A binder for this site on the ribonuclease VapC faces a surface of mixed charge. Aspartates and glutamates lie among arginines, with a few nonpolar side chains on the helices, and any charged group that gets buried needs a partner to replace the water it loses. The binder here is a nanobody, and both chains are numbered sequentially, without an antibody scheme. All structures and binding effects are computed predictions, not measurements.

Target sequence: MSHCVLDCSAALSWVLPGESDAATDALLDTVAAAGAVAPALWPFEVANVLLMAERRGRIMPAERQQALVLLGELQIHIDGQAVARAWTDTLALAQVHRLTVYDASYLELAVRLGLPLASRDMELRSAASACGVSLSI

Starting nanobody: EVKLVESGGGLVQPGGSLRLSCAASGFTFGNYYMGWYRQTPGKQRDLVADITTRGGPLYGDSVKGRFTISRDNTKNTVYLQMNSLKPEDTAVYYCAAIFLKSLEPDYWGQGTQVTVSS

The predicted pose of the binder on its target:
């Protein structure tokens, strides 16, 4: 059903100025058609990054709102099990791969569902590759 | 250990140019926005410029058109080309690394003095 596990950094490439390229544009087309999945943390991270970008002067309040409308039109399904695994599987992956637990929640989801992980975070991409779930973007 | 080491500061006459460099180590450089801030005594550090991981610059209003920020991800280095310098640009300039989710920079350099004076 879903194409990938979608990291916040990959989604933000579609809506923040100066962040997109051909690979992320192609990912947007695929996610718009096939959907994606993310842990429960994802909407909070998206909101936080957009708010920080606005506070730093990189985007205007109207651009933040437009970004949320665009992302809200995508079929991004929130996985309900990621929270329950925070102290077990997710923590173990964070330790093994030297990630924050927040980043490891994306990796745990990708491994558990057998889906590729779309991310621009170089450390998370490296961990995803080590687990056989990386996606080139 | 994270290190941000600035260089290129100094004394210059009004209208002159300087190029600041910041060499970074101890973190995944390609994951961070990089920036330059400046501080005069008794004031908070002000954003001069920052640059996204992919090279998208943002400038403070007082430096637009005069300063250019750039980065070289293969050398883990960020640069600030400062042209048409004014006495008002006199400050300590700090290199900073900013994670996407943070309001404040996560890492700071020790600063380099820039003085614009006759």
């Amino acid at each position: 059903m879903s194409h990938c596990v979608l990291d916040c950094s990959a989604a933000l490439s579609w809506v923040l100025p100066g962040e997109s390229d051909a690979a992320t544009d192609a990912l947007l087309d695929t996610v718009a058609a096939a959907g994606a999945v993310a842990p429960a943390l994802w909407p909070f991270e998206v909101a936080n990054v957009l708010l920080m970008a606005e506070r730093r002067g990189r985007i205007m309040p109207a651009e933040r709102q437009q970004a949320l409308v665009l992302l809200g039109e995508l079929q991004i399904h929130i996985d309900g099990q990621a929270v329950a695994r925070a102290w077990t599987d997710t923590l173990a992956l964070a330790q093994v791969h030297r990630l924050t637990v927040y980043d490891a929640s994306y990796l745990e989801l990708a491994v558990r569902l057998g889906l590729p992980l779309a991310s621009r975070d170089m450390e998370l991409r490296s961990a995803a590759s080590a687990c056989g779930v990386s996606l080139s973007i | 250990e994270v290190k941000l080491v600035e260089s290129g500061g100094g004394l210059v006459q009004p209208g002159g140019s300087l190029r600041l460099s910041c060499a970074a180590s101890g973190f995944t450089f390609g994951n961070y926005y990089m920036g330059w801030y400046r501080q005069t005594p008794g004031k908070q550090r002000d954003l001069v410029a920052d640059i996204t991981t992919r090279g998208g610059p943002l400038y403070g209003d007082s430096v637009k058109g005069r300063f250019t920020i750039s980065r070289d991800n293969t050398k883990n280095t960020v640069y600030l080309q400062m042209n048409s310098l004014k006495p008002e640009d006199t400050a300590v300039y700090y290199c900073a690394a900013i994670f996407l989710k943070s309001l404040e920079p996560d890492y700071w350099g020790q600063g380099t003095q820039v003085t614009v004076s006759s």

In the starting model, CDR1 meets the target's Asp121, Met122 and Glu123. CDR2 reaches target Glu19, Asp21, Arg58 and Arg120, while CDR3 lies along the helix running from Glu45 to Arg56. Each step alters the working design, meaning the best nanobody so far.

The first step swaps aspartate 50 to threonine in CDR2 and lysine 101 to arginine in CDR3, and the variant is predicted to bind far less strongly than the working design. Asp50 forms a salt bridge with target Arg58, and Lys101 forms one with target Glu45. The variant has no reliable modelled placement, so its contacts are unknown, and neither swap can be blamed alone.

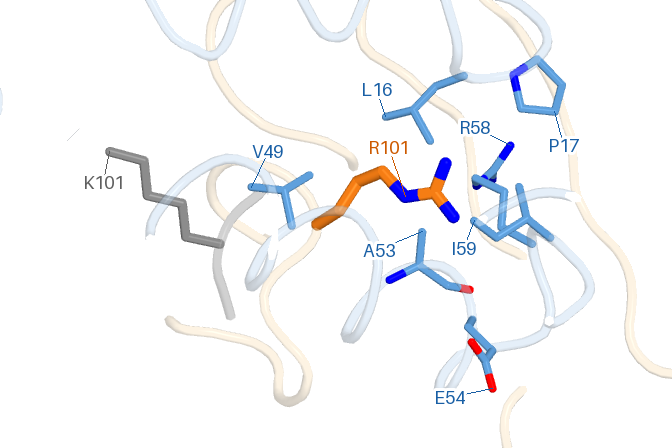
Lysine 101 to arginine is overlaid on the earlier pose, with the old side chain gray, the new one orange and target residues including Val49 and Ala53 blue. Dashes in these pictures mark polar contacts in a single prediction; a bond that most other predictions lack is treated as absent in the text.

With asparagine 31 to histidine in CDR1 and threonine 52 to histidine in CDR2, predicted binding falls sharply. Asn31 hydrogen bonds to target Asp121 and the Met122 backbone, while Thr52 rests against target Glu19. Rings may be too bulky for one or both places, but the model gives no dependable complex in which to check.

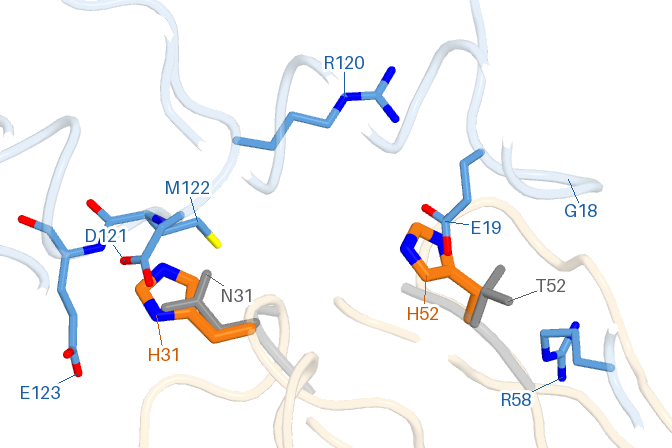
Asparagine 31 to histidine and threonine 52 to histidine are overlaid on the earlier pose near target Glu19, Asp121 and Met122.

For aspartate 50 to tyrosine, the computed change in binding is a large decrease. The swap removes the carboxylate that pairs with target Arg58, and no convincing pose remains. An aromatic ring can stack against arginine, but that is apparently no substitute for the charge here.

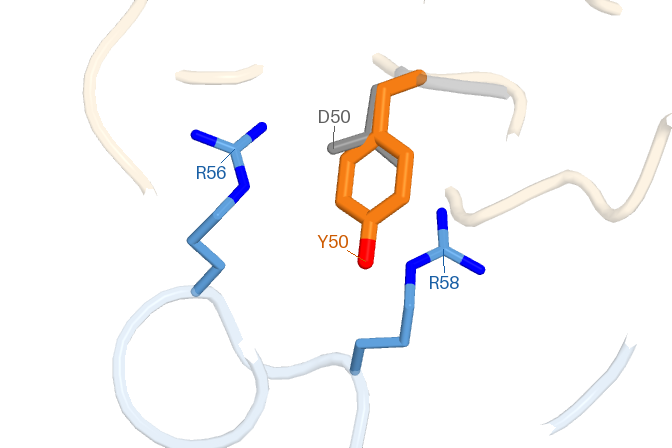
Aspartate 50 to tyrosine is laid onto the earlier pose beside target Arg56 and Arg58.

The aspartate 50 to leucine variant is expected to bind much more weakly than the working design. Leucine is close to aspartate in size and branching but offers target Arg58 no salt bridge, and the complex becomes uncertain. This points to lost charge, more than bulk, as the trouble at position 50.

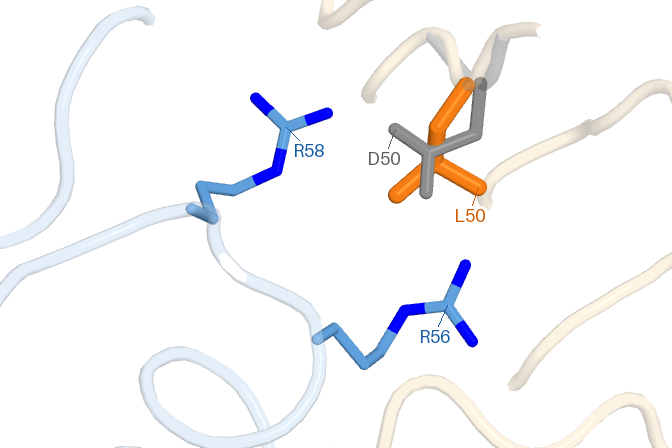
Aspartate 50 to leucine is superimposed on the earlier pose with target Arg56 and Arg58.

With isoleucine 98 to glycine and lysine 101 to arginine in CDR3, modelled binding drops steeply. Ile98 lies against target Arg56, and Lys101 touches target Glu45 and Val49. Glycine removes packing surface and may loosen the loop, though the variant cannot be placed reliably. Arg101 again comes with another swap, so its own effect is unresolved.

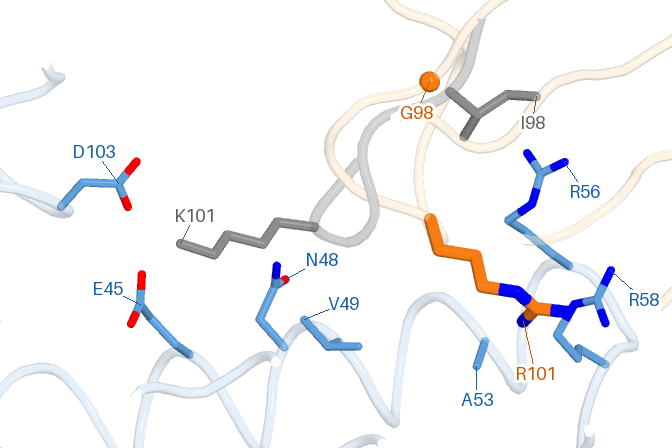
Isoleucine 98 to glycine and lysine 101 to arginine are overlaid on the earlier pose near target Glu45, Val49 and Arg56.

For arginine 54 to tyrosine in CDR2, the predicted change in binding is a decrease. Arg54 forms a salt bridge with target Asp21 while lying against the like-charged target Arg120. Tyrosine keeps the Arg120 contact without the repulsion, but the bridge goes, as does the packing of binder Tyr33 against target Glu19. The bridge seems to be worth more than the repulsion costs.

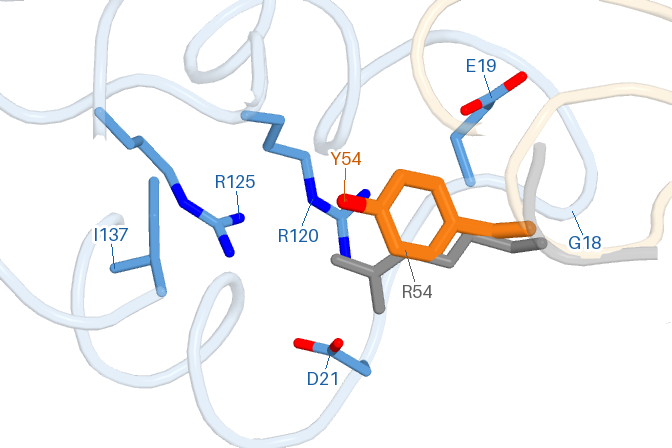
Arginine 54 to tyrosine is shown with target Glu19, Asp21 and Arg120.

The variant carrying arginine 54 to lysine and leucine 58 to glycine, both in CDR2, is computed to bind far less strongly. Lysine could in principle still pair with target Asp21, whereas glycine cannot replace the contact of binder Leu58 with target Arg58. No trustworthy pose emerges, and the two effects cannot be separated.

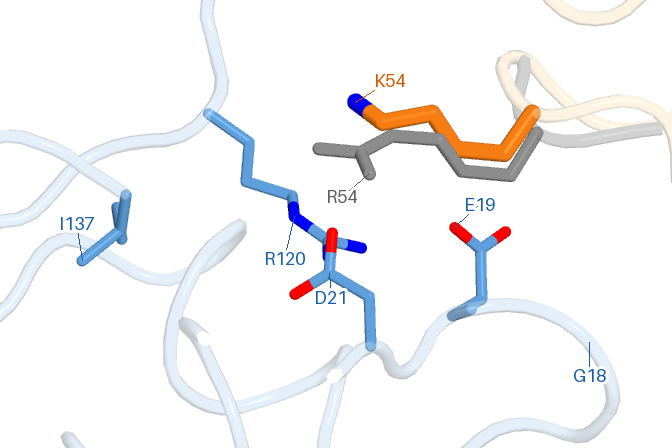
Arginine 54 to lysine is laid onto the earlier pose near target Asp21 and Arg120.

With leucine 58 to aspartate in place, predicted binding falls a long way. An acid beside target Arg58 might look attractive, yet the model no longer settles on a complex. Aspartate may give up leucine's packing without reaching a geometry that repays stripping water from its charge.

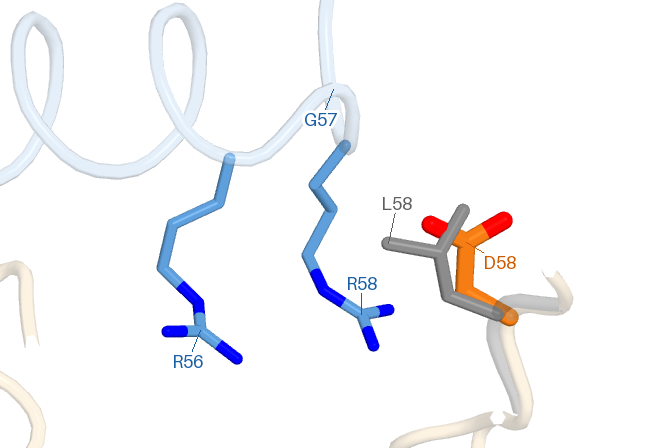
Leucine 58 to aspartate is overlaid on the earlier pose beside target Arg56, Gly57 and Arg58.

For threonine 28 to tyrosine in CDR1, the expected effect is a large loss of binding. Thr28 sits against target Met122 and Glu123 and hydrogen bonds to the latter. Tyrosine carries its hydroxyl much farther out and probably cannot reproduce that fit, although the variant's placement is uncertain. The starting nanobody is still the working design.

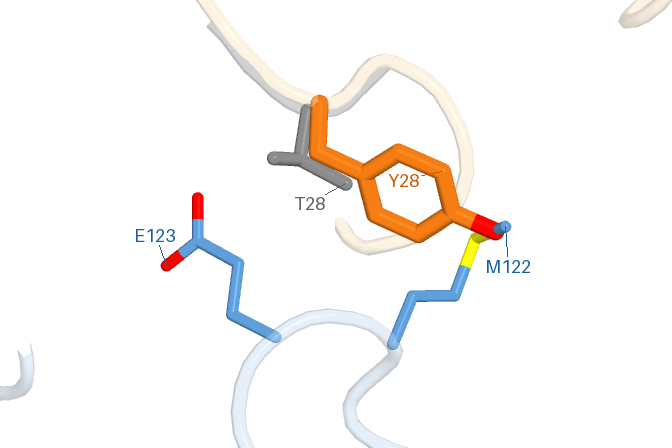
Threonine 28 to tyrosine is superimposed on the earlier pose with target Met122 and Glu123.

The leucine 58 to tyrosine variant is predicted to bind more strongly than the working design, and replaces it. Tyr58 keeps the contact with target Arg58, extends it to Gly57 and hydrogen bonds to the Gly57 backbone. Adding a polar bond while preserving packing plausibly explains the gain. CDR3 contacts shift too: binder Lys101 trades its bonds to target Glu45 and Asn48 for a salt bridge with Asp7 and contact with Cys8 and Ser9, and binder Leu100 leaves target Val49.

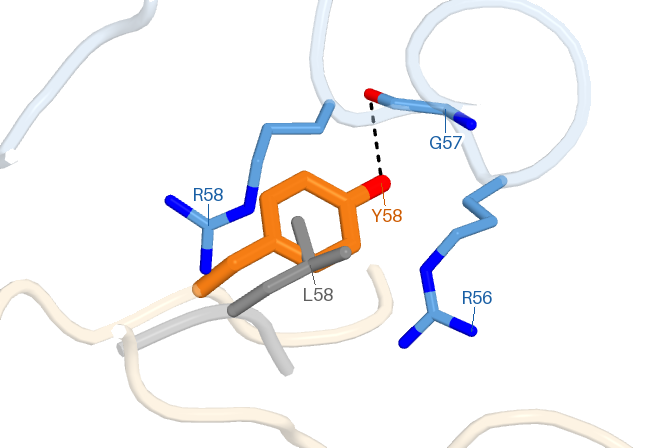
Leucine 58 to tyrosine is shown with target Arg56, Gly57 and Arg58.

With asparagine 31 to arginine and arginine 54 to aspartate, computed binding falls sharply. The first swap removes the compact amide bonded to target Asp121 and Met122, and the second puts an acid where a base paired with target Asp21. Either could be damaging, and there is no reliable structure to distinguish them.

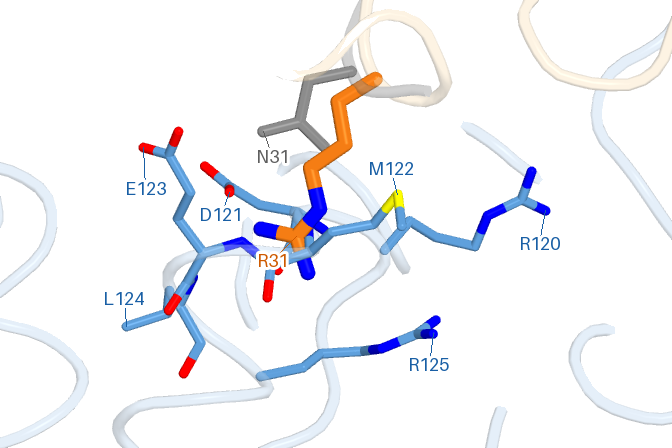
Asparagine 31 to arginine is overlaid on the earlier pose near target Asp121, Met122 and Glu123.

For isoleucine 51 to glutamine in CDR2, the predicted change in binding is a large decrease. Ile51 has no consistent contact with the target and the variant has no clear pose, so contacts do not explain this. The isoleucine may support the loop from within the nanobody.

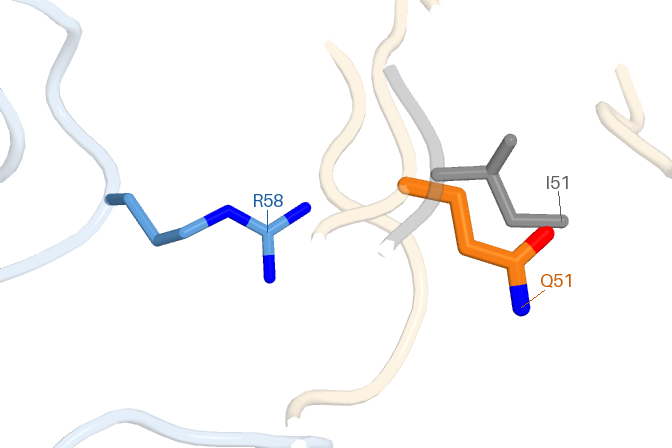
Isoleucine 51 to glutamine is laid onto the earlier pose with target Arg58.

The phenylalanine 99 to histidine variant, altered in CDR3, is modelled as binding more strongly and becomes the working design, keeping Tyr58. Both rings only graze target Asp121, so the contacts offer no clear reason. A smaller, polar ring may simply be more comfortable beside a carboxylate.

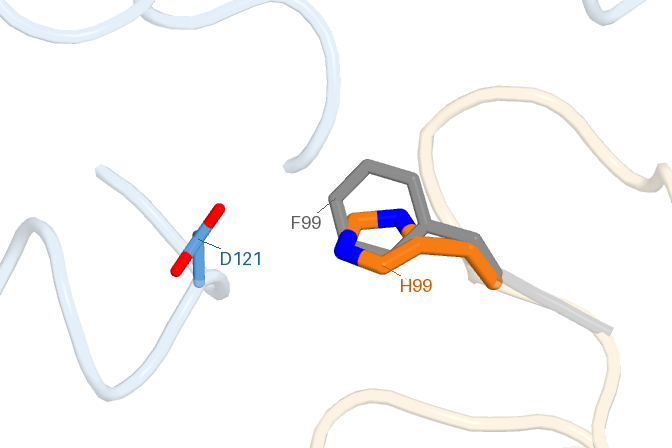
Phenylalanine 99 to histidine is shown beside target Asp121.

With aspartate 50 to methionine in place, expected binding drops steeply. In the working design Asp50 now bridges both Arg56 and Arg58 of the target. Methionine is flexible but can balance neither charge, and like the other neutral replacements here it leaves the complex poorly defined.

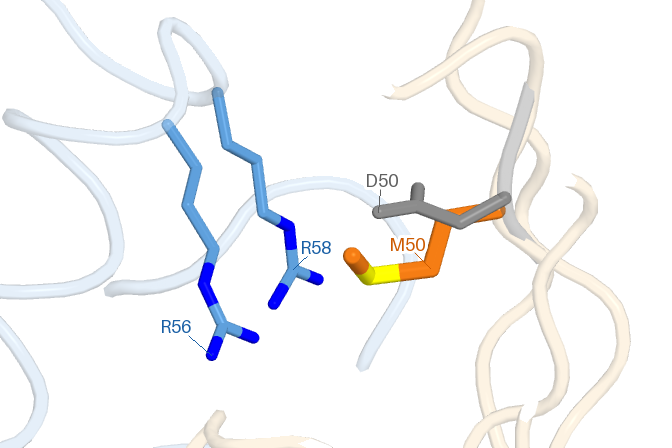
Aspartate 50 to methionine is shown with target Arg56 and Arg58.

For glycine 56 to alanine together with tyrosine 58 to asparagine in CDR2, the computed change in binding is an increase, and both swaps join His99 in the working design. Ala56 keeps glycine's backbone hydrogen bond to target Arg58. Asn58 still touches that arginine, gives up contact with target Gly57 and hydrogen bonds to the backbone of target Arg56. Nearby, binder Arg54 gains a bond to the target's Glu19 backbone, while binder Thr52 loses one to the Gly18 backbone. The new bonds may account for the gain, but neither swap is tested alone.

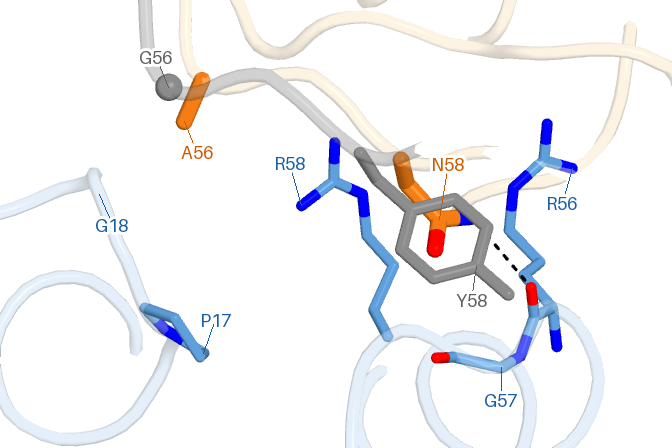
Glycine 56 to alanine and tyrosine 58 to asparagine are shown with target Gly18, Arg56, Gly57 and Arg58.

The variant with asparagine 58 to leucine and histidine 99 to arginine is predicted to bind far less strongly than the working design. Leu58 touches target Arg56 and Arg58 but loses the bond to the backbone, while Arg99 gains salt bridges with target Asp103 and Asp121. Binder Lys101 also gains a bridge to target Glu45. Against this, binder Asn31 loses its bond to target Asp121, and binder Leu47 and Thr52 lose contact with target Arg56 and Glu19, respectively. The added bridges apparently do not cover these losses.

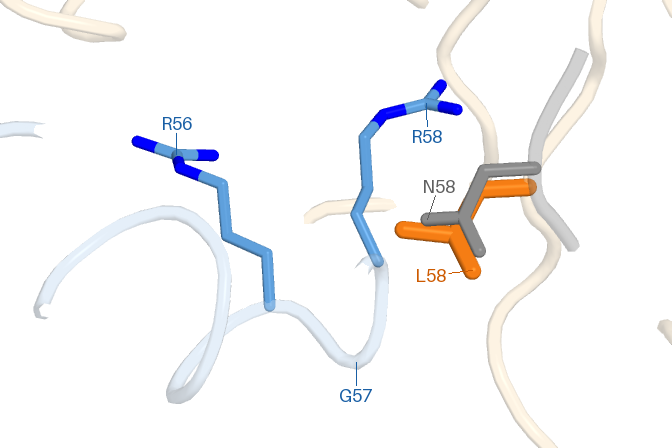
Asparagine 58 to leucine is shown beside target Arg56, Gly57 and Arg58.

With histidine 99 to arginine alone, modelled binding falls. Where histidine only brushes target Asp121, arginine bridges Asp103, Asp121 and Glu123. Binder Thr52, Leu100 and Lys101 also gain contacts, but Tyr33 loses its hold on target Glu19 and Thr28 its packing against target Glu123. Arginine may pull the interface away from a better overall fit. The milder decline than in the previous step suggests that Leu58 carries a cost of its own there.

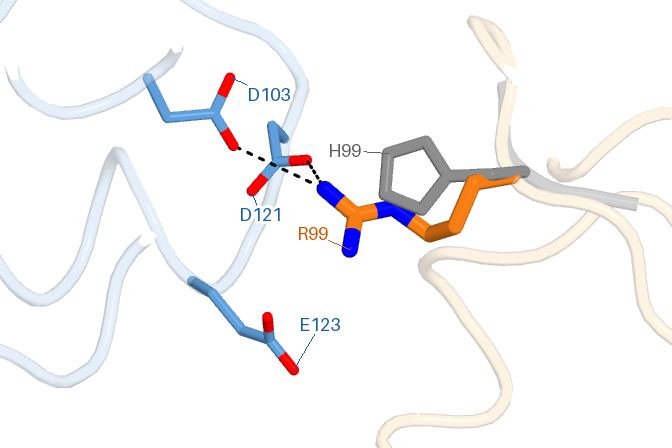
Histidine 99 to arginine is shown with target Asp103, Asp121 and Glu123.

For arginine 54 to asparagine with isoleucine 98 to leucine, the predicted change in binding is a large decrease. Asn54 keeps the bond to the target's Glu19 backbone but loses the Asp21 salt bridge and the surrounding packing. Leu98 scarcely reaches target Arg56, which also loses its hydrogen bond from binder Tyr37. New polar contacts from binder Asn31, His99 and Lys101 seem not to compensate, and either swap may be responsible.

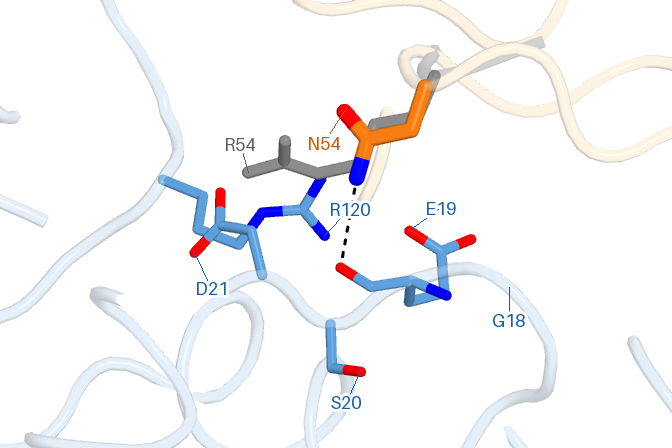
Arginine 54 to asparagine is shown with target Glu19, Asp21 and Arg120.

The best design overall differs from the start by glycine 56 to alanine, leucine 58 to asparagine and phenylalanine 99 to histidine. It is predicted to bind far more strongly than the starting nanobody, and its interface is modelled with confidence.

Final nanobody: EVKLVESGGGLVQPGGSLRLSCAASGFTFGNYYMGWYRQTPGKQRDLVADITTRGAPNYGDSVKGRFTISRDNTKNTVYLQMNSLKPEDTAVYYCAAIHLKSLEPDYWGQGTQVTVSS

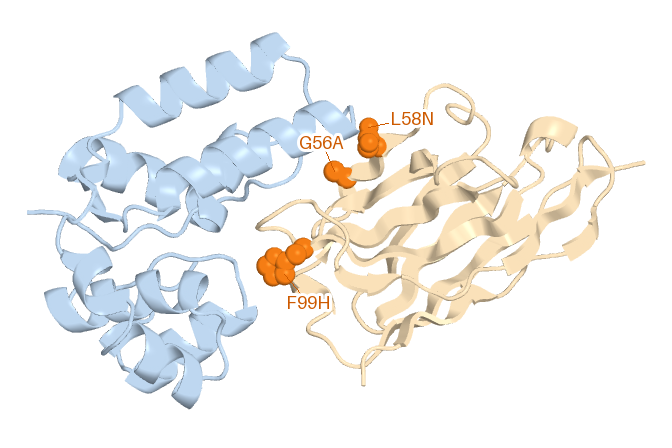
The whole final complex is shown with the target pale blue, the binder pale orange and the side chains that differ from the start as orange spheres.

The predictions favor a binder that engages the target's Arg56 to Arg58 segment through both charge and backbone bonds. That means aspartate at binder position 50, a neutral hydrogen bonding residue such as tyrosine or asparagine at 58, and probably isoleucine at 98. They also favor arginine at 54 facing target Asp21, a small threonine at 28 against target Glu123, and histidine over phenylalanine or arginine at 99. Binder Asn31, Tyr33, Lys101 and Leu103 carry further contacts, although no single swap tests them. In the final model Lys101 pairs with target Asp7, Asp103 and Asp121, and Leu103 covers target Val49, Met52 and Ala53.

The models argue against neutralizing binder position 50, putting an acid at 58, placing a large ring at 28 or making Ile51 polar. They also give no reward for extra salt bridges that come at the expense of established hydrogen bonds and packing.